Researcher: The target is a carrier domain-containing protein from Nostocales. Its site is a largely helical surface with adjoining loops, mixing hydrophobic and polar residues.

Target: MPNRQEILEILGEAMEINSADITEETALKNLGDAWDSVAILSVISIIDSYAQKSIPVNAIVESKTIKDLIDLVYKNDNQVISYQ

Starting antibody Fv: VH: EVQLVESGGGLVQPGGSLRLSCAASGFTDWVLMENWVRQAPGKGLEWVGEIEFLPLYDTTHYAESVKGRFTISRDDSKNSLYLQMNSLKTEDTAVYYCARPYLEPRDDSSGIQVSLPWGQGTTVTVSS VL: DIVMTQTPLSLSVTPGQPASISCKSSQSLTNRFGLIFFNWVLQKPGQSPQRLIYEASNRDSGVPDRFSGSGSGTDFTLKISRVEAEDVGVYYCMQFRKRFTFGQGTKLEIK

Computed backbone of the complex, before any changes:
């Protein structure tokens, strides 16, 4: 299981952004065209690689920061509600 | 079943305008980007433009050949996609299709795939 | 724009014989994680386009086993092991990594 910095770097690569230019606090809207429908497909692929069940697309779409995306990788660790 | 129905095609003179509609039914899940694609008589498929549904609501992109003349919009309350075509040229003569990708589970439950339904098309003829 | 170059543009095949169509993209359509932004589309005479192969190699529902797709990066191939009369139409490659762009199409006819 990668750590949070490793996931951040993987997300940057999937969105074709230099990971040195982003942090967990980076707002997705500030990424411009890099945060688009194709980016969502790539993020689904990343989260599916590390999560053990289906990822709710709503949770990805409703994310506002890189932190929100990273949190989805770990949300199935006995959290309150899992998305389907 | 997902269905797409284009309408609004017809005969128009150069310099004229038309508005095409694409009505969708059977969609229950997420739509990624919504596209117009055209096919001139005897020719191949040509992308016209897109409007992002998620996550860049209302962001549009157009092929260079139509930029500044065509406008894509949507009406979520009617589940419809529109193409406003202005300053029409004879080279805009084509069958126009809407293509509205959406996410669905894969048949083997191994993840998500992009489904790409196409409508039946509506014919635009620009002739003097 | 990502340019899709398809060869051949026309193919005339005796029934029962194989066919092969090549498509090359001007930019990679494969990301590091193996996601491939490439489809094959078939337009039968008088019909709208329909997806045939998704993610380069996966047959859509109802597509016969005689169709197979392969490739990654910039080079993709569609093969039909034994062409049948119902396979007539125009085959397009398409990408959706950045907008939609299509190859010029390959018209498949029966000799």
């Amino acid at each position: 299981m990668p750590n949070r910095q490793e996931i951040l770097e993987i997300l940057g690569e999937a969105m074709e952004i230099n990971s040195a230019d982003i942090t967990e606090e980076t707002a997705l809207k500030n990424l411009g065209d890099a945060w688009d429908s194709v980016a969502i497909l790539s993020v689904i692929s990343i989260i599916d690689s590390y999560a053990q069940k289906s990822i709710p697309v709503n949770a990805i779409v409703e994310s506002k920061t890189i932190k929100d995306l990273i949190d989805l990788v770990y949300k199935n660790d006995n959290q309150v509600i899992s998305y389907q | 079943e997902v269905q797409l129905v284009e309408s609004g095609g017809g005969l128009v003179q150069p310099g004229g305008s038309l508005r095409l509609s694409c009505a969708a039914s059977g969609f229950t899940d997420w739509v990624l980007m919504e596209n117009w694609v055209r096919q001139a008589p005897g020719k191949g498929l040509e992308w016209v433009g897109e409007i992002e549904f998620l996550p860049l609501y209302d962001t549009t992109h157009y092929a260079e050949s139509v930029k500044g003349r065509f406008t894509i919009s949507r009406d979520d309350s009617k589940n419809s996609l529109y193409l406003q075509m202005n300053s029409l040229k004879t080279e805009d003569t084509a069958v126009y299709y809407c293509a509205r990708p959406y996410l669905e589970p894969r048949d083997d439950s191994s993840g998500i795939q992009v489904s790409l339904p196409w409508g039946q098309g509506t014919t635009v003829t620009v002739s003097s | 724009d990502i340019v899709m170059t398809q060869t051949p543009l026309s193919l005339s095949v005796t029934p029962g014989q194989p066919a092969s169509i090549s498509c090359k993209s001007s930019q990679s359509l494969t990301n590091r994680f193996g996601l491939i932004f490439f489809n094959w589309v078939l337009q039968k005479p008088g019909q709208s386009p329909q997806r045939l192969i998704y993610e380069a190699s996966n047959r859509d529902s109802g597509v016969p086993d005689r169709f197979s797709g392969s490739g990654s990066g910039t080079d993709f191939t569609l093969k039909i092991s034994r062409v049948e009369a119902e396979d007539v139409g125009v085959y397009y490659c398409m990408q959706f990594r950045k907008r939609f762009t299509f190859g010029q199409g390959t018209k498949l006819e029966i000799k």

Modeller: Every structure and binding effect here, however plausible, is computed rather than measured. Numbering is sequential along each chain; H: and L: mark the antibody's heavy and light chains, and target residues have no prefix.

Researcher: What about H:p.Leu56Trp, H:p.Ile112Val, L:p.Asn31Thr and L:p.Phe37Tyr together?

Modeller: Initially, H:Leu56 touches Asp33, Trp35 and Asp36, H:Ile112 meets Val57, L:Asn31 hydrogen-bonds to Ser42, and L:Phe37 covers Val38. The variant is predicted to be neutral, so the starting design stays. The pose shifts: H:Trp56 meets Leu28, Lys29 and Trp35, and L:Tyr37 takes over bonding to Ser42. Lost hydrogen bonds to Ser37 may offset any gain.

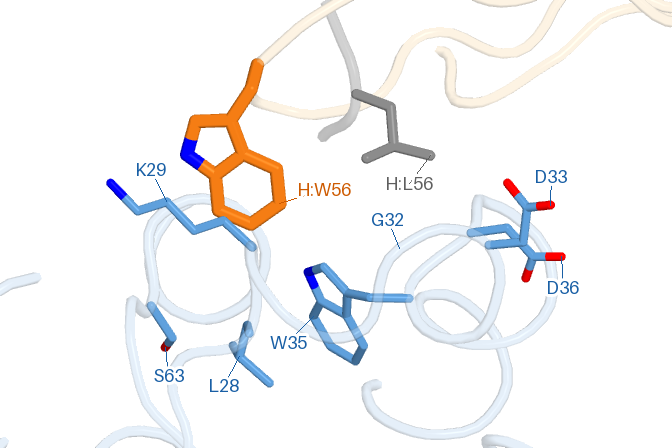
H:p.Leu56Trp near Leu28, Lys29 and Trp35, with the old side chain gray, the new orange and target residues blue. The close-ups each come from a single predicted structure, whose polar contacts are dashed; the discussion ignores those that don't recur across predictions.

Researcher: And H:p.Ile112Val alone, beside Val57?

Modeller: Predicted affinity is about the same. Valine touches Ile44 and Val57, apparently filling the same hydrophobic role, and is not adopted.

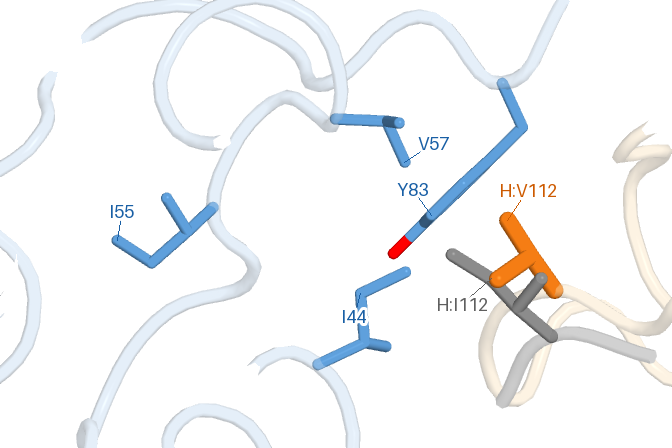
H:p.Ile112Val near Ile44 and Val57.

Researcher: How do H:p.Leu103Ile and H:p.Pro105Arg fare in CDR-H3?

Modeller: H:Leu103 rests against Val57, while H:Pro105 has no stable contact. The pair is expected to enhance affinity and is kept. H:Ile103 spans Leu41 and Val57; H:Arg105 forms a salt bridge with Asp48, touches Ser54 and hydrogen-bonds to the Ile55 backbone. Added packing, charge pairing or both could be responsible.

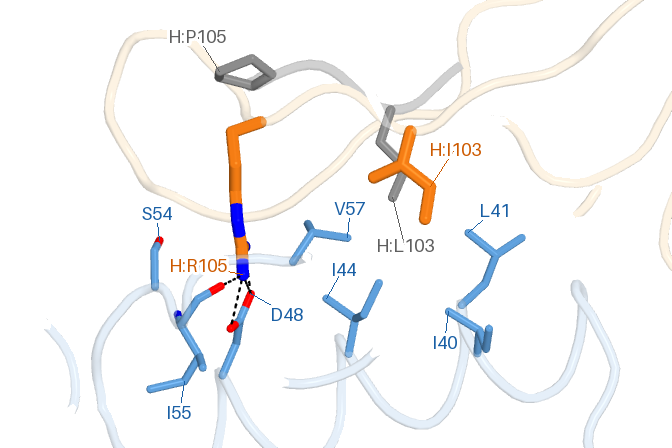
H:p.Pro105Arg and H:p.Leu103Ile near Leu41, Asp48 and Val57.

Researcher: What does L:p.Phe96Tyr do in CDR-L3?

Modeller: L:Phe96 only grazes Val38 and Leu41. Tyrosine is predicted to be tolerated, without displacing the best design so far. It remains equally peripheral, so its hydroxyl probably adds little.

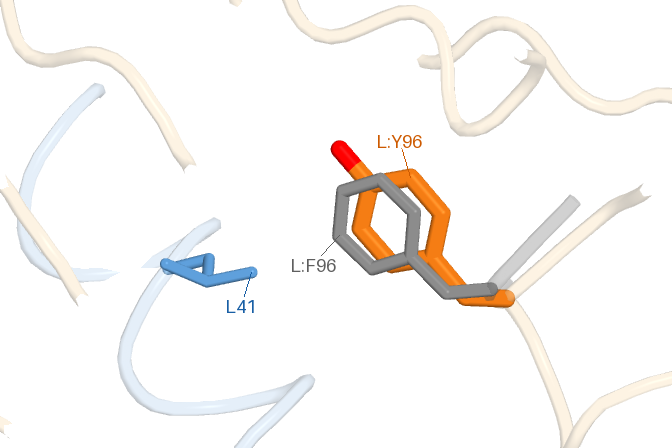
L:p.Phe96Tyr near Leu41.

Researcher: Consider H:p.Trp30Val, H:p.Leu56Tyr, L:p.Leu35Phe and L:p.Arg97Leu.

Modeller: H:Trp30 contacts Val57 and Asn58, H:Leu56 the Trp35 loop, and L:Leu35 Leu41 and Ser42; L:Arg97 skims Glu16 and Val38. This variant roughly ties in silico and is set aside. H:Val30 covers Val57, Asn58 and Val61, while H:Tyr56 reaches Lys29 and Lys64 and hydrogen-bonds to the Ser63 backbone. These may balance losses such as L:Phe35 missing Ser42.

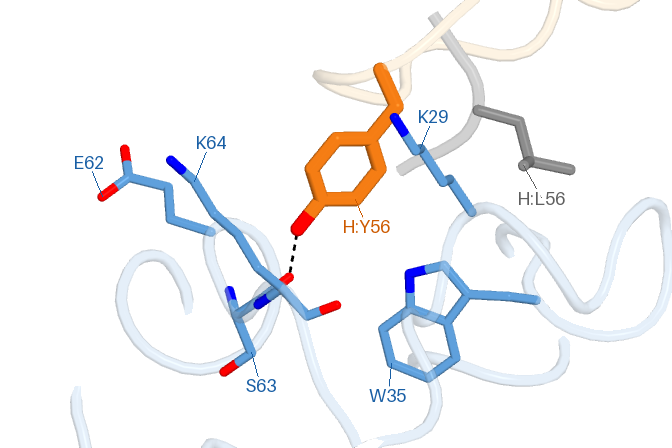
H:p.Leu56Tyr near Lys29, Ser63 and Lys64, with the old binder overlaid on the new pose.

Researcher: And H:p.Pro101Leu?

Modeller: This CDR-H3 proline has no lasting target contact. The variant outperforms in silico, becoming the best design so far. Leucine has no such contact either, and some interactions with Asp36 and Ser37 disappear, so the contacts do not explain the gain.

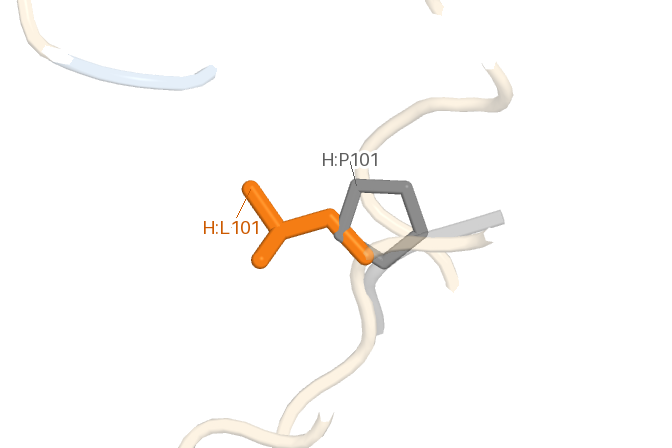
H:p.Pro101Leu, with no target residue close enough to draw.

Researcher: What about H:p.Trp30Leu with H:p.Leu32Asp in CDR-H1?

Modeller: H:Trp30 covers Val57, Asn58 and Val61; H:Leu32 touches Leu41 and makes a backbone hydrogen bond to Ser37. The pair is predicted to be damaging. H:Leu30 merely brushes Val57, and H:Asp32 Ser37, suggesting too much hydrophobic coverage is lost.

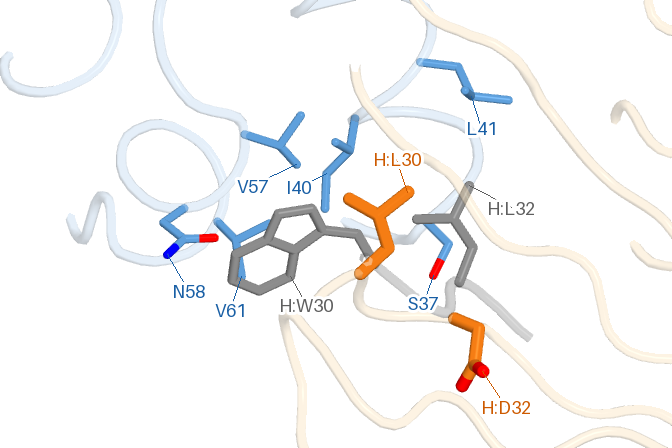
H:p.Trp30Leu and H:p.Leu32Asp near Ser37, Leu41 and Val57.

Researcher: And H:p.Tyr57Asn in CDR-H2?

Modeller: H:Tyr57 has no steady partner here. Expected affinity hardly moves, probably because asparagine finds none either. Tyrosine stays.

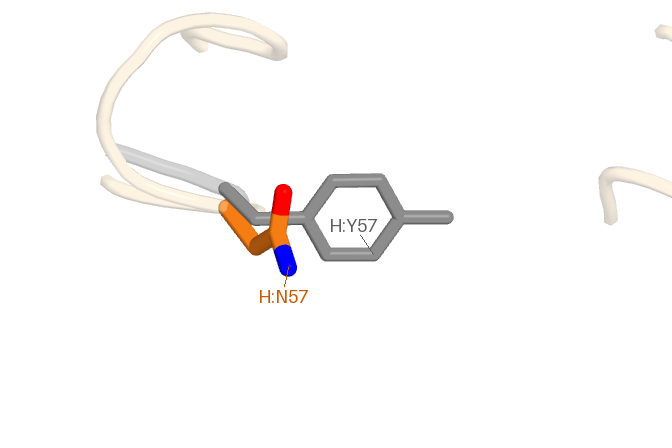
H:p.Tyr57Asn, with no target residue near enough to show.

Researcher: How about H:p.Leu32Lys, H:p.Leu56Val, L:p.Arg32Asn and L:p.Phe96Tyr?

Modeller: H:Leu32 engages Ser37 and Leu41, and L:Arg32 forms a salt bridge with Glu13; H:Leu56 and L:Phe96 only graze the target. The combination is predicted to be tolerated but is not kept. H:Lys32 loses Leu41, H:Val56 meets Lys29, and L:Asn32 hydrogen-bonds to Glu13. H:Val31 settles against Ser37, Ile40 and Val61, perhaps compensating for lost packing.

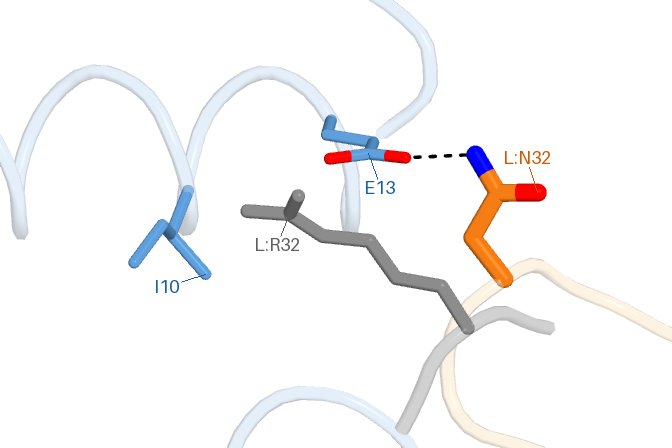
L:p.Arg32Asn near Ile10 and Glu13.

Researcher: What happens with H:p.Asp29Glu, H:p.Met33Glu, H:p.Phe53Asn and H:p.Pro55Gly?

Modeller: H:Asp29 and H:Phe53 lack stable contacts, H:Met33 brushes Ser37, and H:Pro55 lies against Trp35, Asp36 and Ile40. This variant is expected to enhance affinity greatly and is carried forward. H:Glu33 and H:Glu52 hydrogen-bond to Ser37, H:Asn53 and H:Gly55 make glancing contacts, and H:Glu29 stays unengaged. Carboxylates suit a serine hydroxyl, and glycine may let CDR-H2 rearrange, but no replacement can be credited alone.

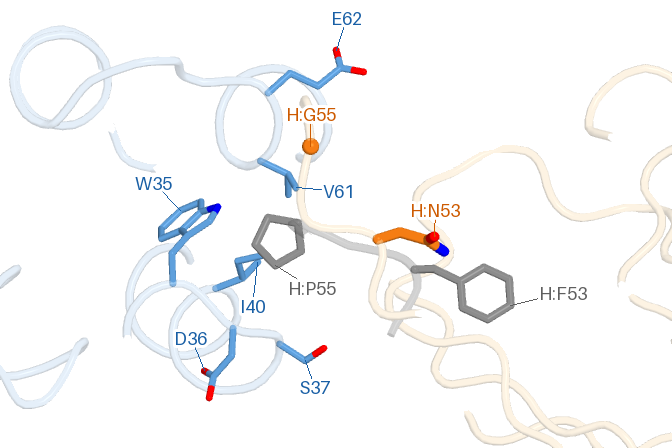
H:p.Pro55Gly and H:p.Phe53Asn near Trp35, Ile40 and Val61.

Researcher: And H:p.Leu56Ala with H:p.Asp108Pro?

Modeller: H:Leu56 now leans on Glu62 and Lys64, while H:Asp108 has no stable partner. The variant underperforms in silico. H:Pro108 and H:Arg106 gain contact with Asp48, but H:Ala56 disengages and H:Leu54 leaves Trp35. The CDR-H2 losses seem to outweigh the gains.

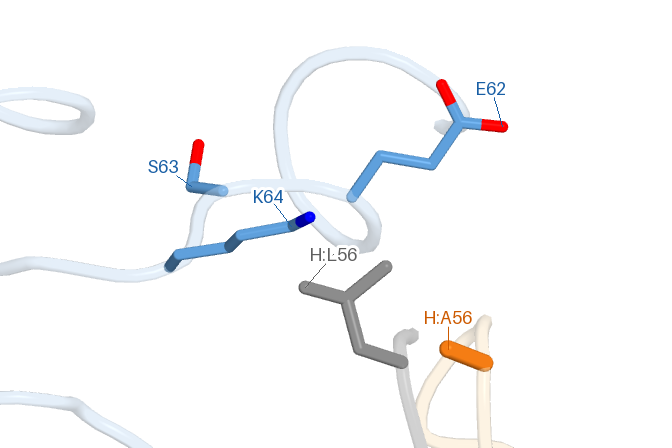
H:p.Leu56Ala near Glu62, Ser63 and Lys64.

Researcher: What of H:p.Trp30Ile, H:p.Leu54Ile, H:p.Leu56His and L:p.Phe96Met?

Modeller: H:Trp30 spans Val57, Asn58, Val61 and Glu62; H:Leu54 contacts Trp35, Asp36 and Ile40; H:Leu56 meets Glu62 and Lys64; L:Phe96 remains peripheral. Together, the replacements are expected to reduce affinity. H:Ile30 misses Glu62, and H:Ile54 lies against Ile40 and Val61. H:His56 bonds backbone to backbone with Trp35, which may not repay the packing lost there.

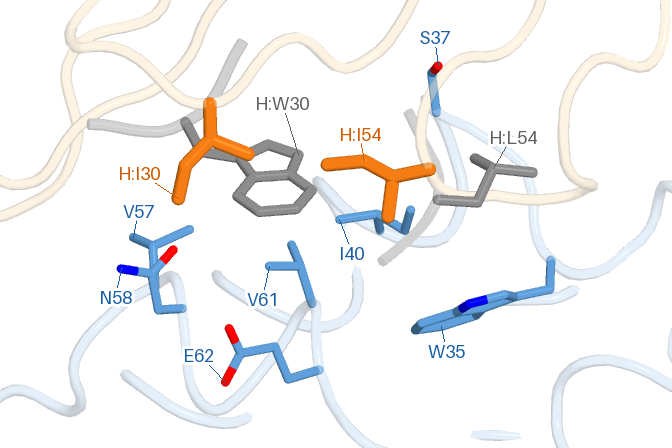
H:p.Trp30Ile and H:p.Leu54Ile near Trp35, Ile40 and Val61.

Researcher: And H:p.Trp30Asn with H:p.Leu56Glu, from those same contacts?

Modeller: That pairing is predicted to be damaging. H:Asn30 retains only Val57, and H:Glu56 only Lys64. These polar side chains probably cover the surface less well.

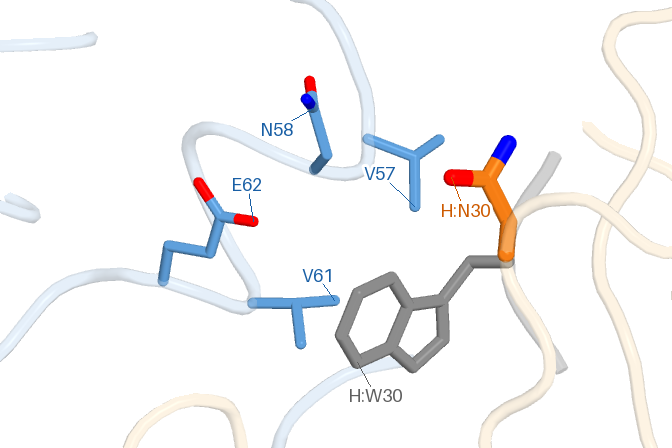
H:p.Trp30Asn near Val57, Asn58, Val61 and Glu62.

Researcher: How do H:p.Trp30Val, H:p.Gly55Phe, L:p.Arg32Asn and L:p.Phe33Met fare?

Modeller: H:Trp30 covers its Val57 patch, and H:Gly55 skims Val61 and Glu62. In CDR-L1, L:Arg32 pairs with Glu13, and L:Phe33 sits against Ile10, Glu13, Ala14 and Ile46. In silico, the variant underperforms. H:Phe55 reaches Leu28, Lys29 and Trp35, but H:Val30 loses Val61 and Glu62, the Glu13 salt bridge disappears, and L:Met33 keeps only Ile46. These losses plausibly add up.

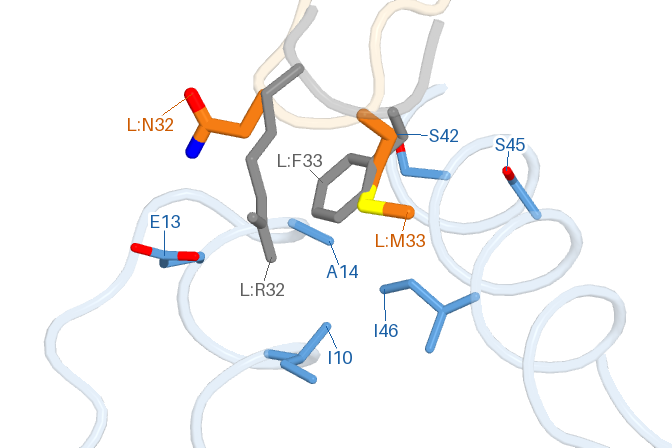
L:p.Phe33Met and L:p.Arg32Asn near Ile10, Glu13 and Ile46.

Researcher: What about H:p.Arg105Met with L:p.Phe33Tyr?

Modeller: H:Arg105 engages Asp48, the Ile55 backbone and Val57; L:Phe33 sits as just described. The pair is expected to reduce affinity sharply. H:Met105 only grazes Ser54, while L:Tyr33 keeps Ile10 and Ile46 but loses Glu13 and Ala14. Losing arginine's polar bonds and bringing a hydroxyl to a hydrophobic patch could both contribute.

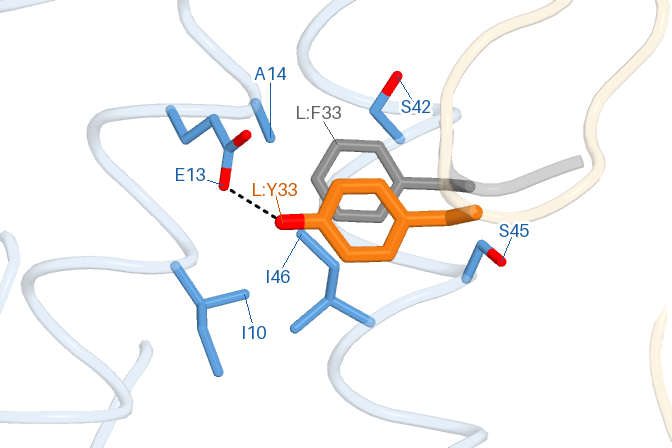
L:p.Phe33Tyr near Ile10, Ala14 and Ile46.

Researcher: Which design is best overall?

Modeller: The one carrying H:p.Leu103Ile, H:p.Pro105Arg, H:p.Pro101Leu, H:p.Asp29Glu, H:p.Met33Glu, H:p.Phe53Asn and H:p.Pro55Gly. It far outperforms the start in silico, with a confidently predicted interface.

Final design: VH: EVQLVESGGGLVQPGGSLRLSCAASGFTEWVLEENWVRQAPGKGLEWVGEIENLGLYDTTHYAESVKGRFTISRDDSKNSLYLQMNSLKTEDTAVYYCARLYIERRDDSSGIQVSLPWGQGTTVTVSS VL: DIVMTQTPLSLSVTPGQPASISCKSSQSLTNRFGLIFFNWVLQKPGQSPQRLIYEASNRDSGVPDRFSGSGSGTDFTLKISRVEAEDVGVYYCMQFRKRFTFGQGTKLEIK

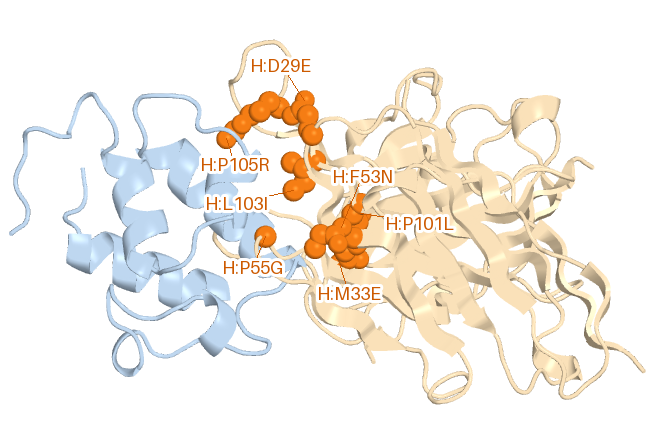
The final complex, with the target pale blue, the binder pale orange and changed side chains as orange spheres.

Researcher: What does this target want from a binder?

Modeller: The predictions favor broad hydrophobic coverage: H:Trp30 over Val57 and Val61, H:Leu32 and H:Ile103 on Leu41, H:Leu54 on Trp35 and Ile40, and L:Phe33 against Ile10 and Ile46. They also favor matched polar partners: H:Arg105 for Asp48, and H:Glu33 and H:Glu52 for Ser37, alongside light-chain arginines facing Glu13 and Glu16. H:Leu101 is preferred to proline without steadily touching the target.

They argue against shrinking H:Trp30 or H:Leu56, although each is tolerated in one earlier combination, and most strongly against replacing H:Arg105 and L:Phe33 together. Because most replacements come in groups, these individual preferences remain largely inferences.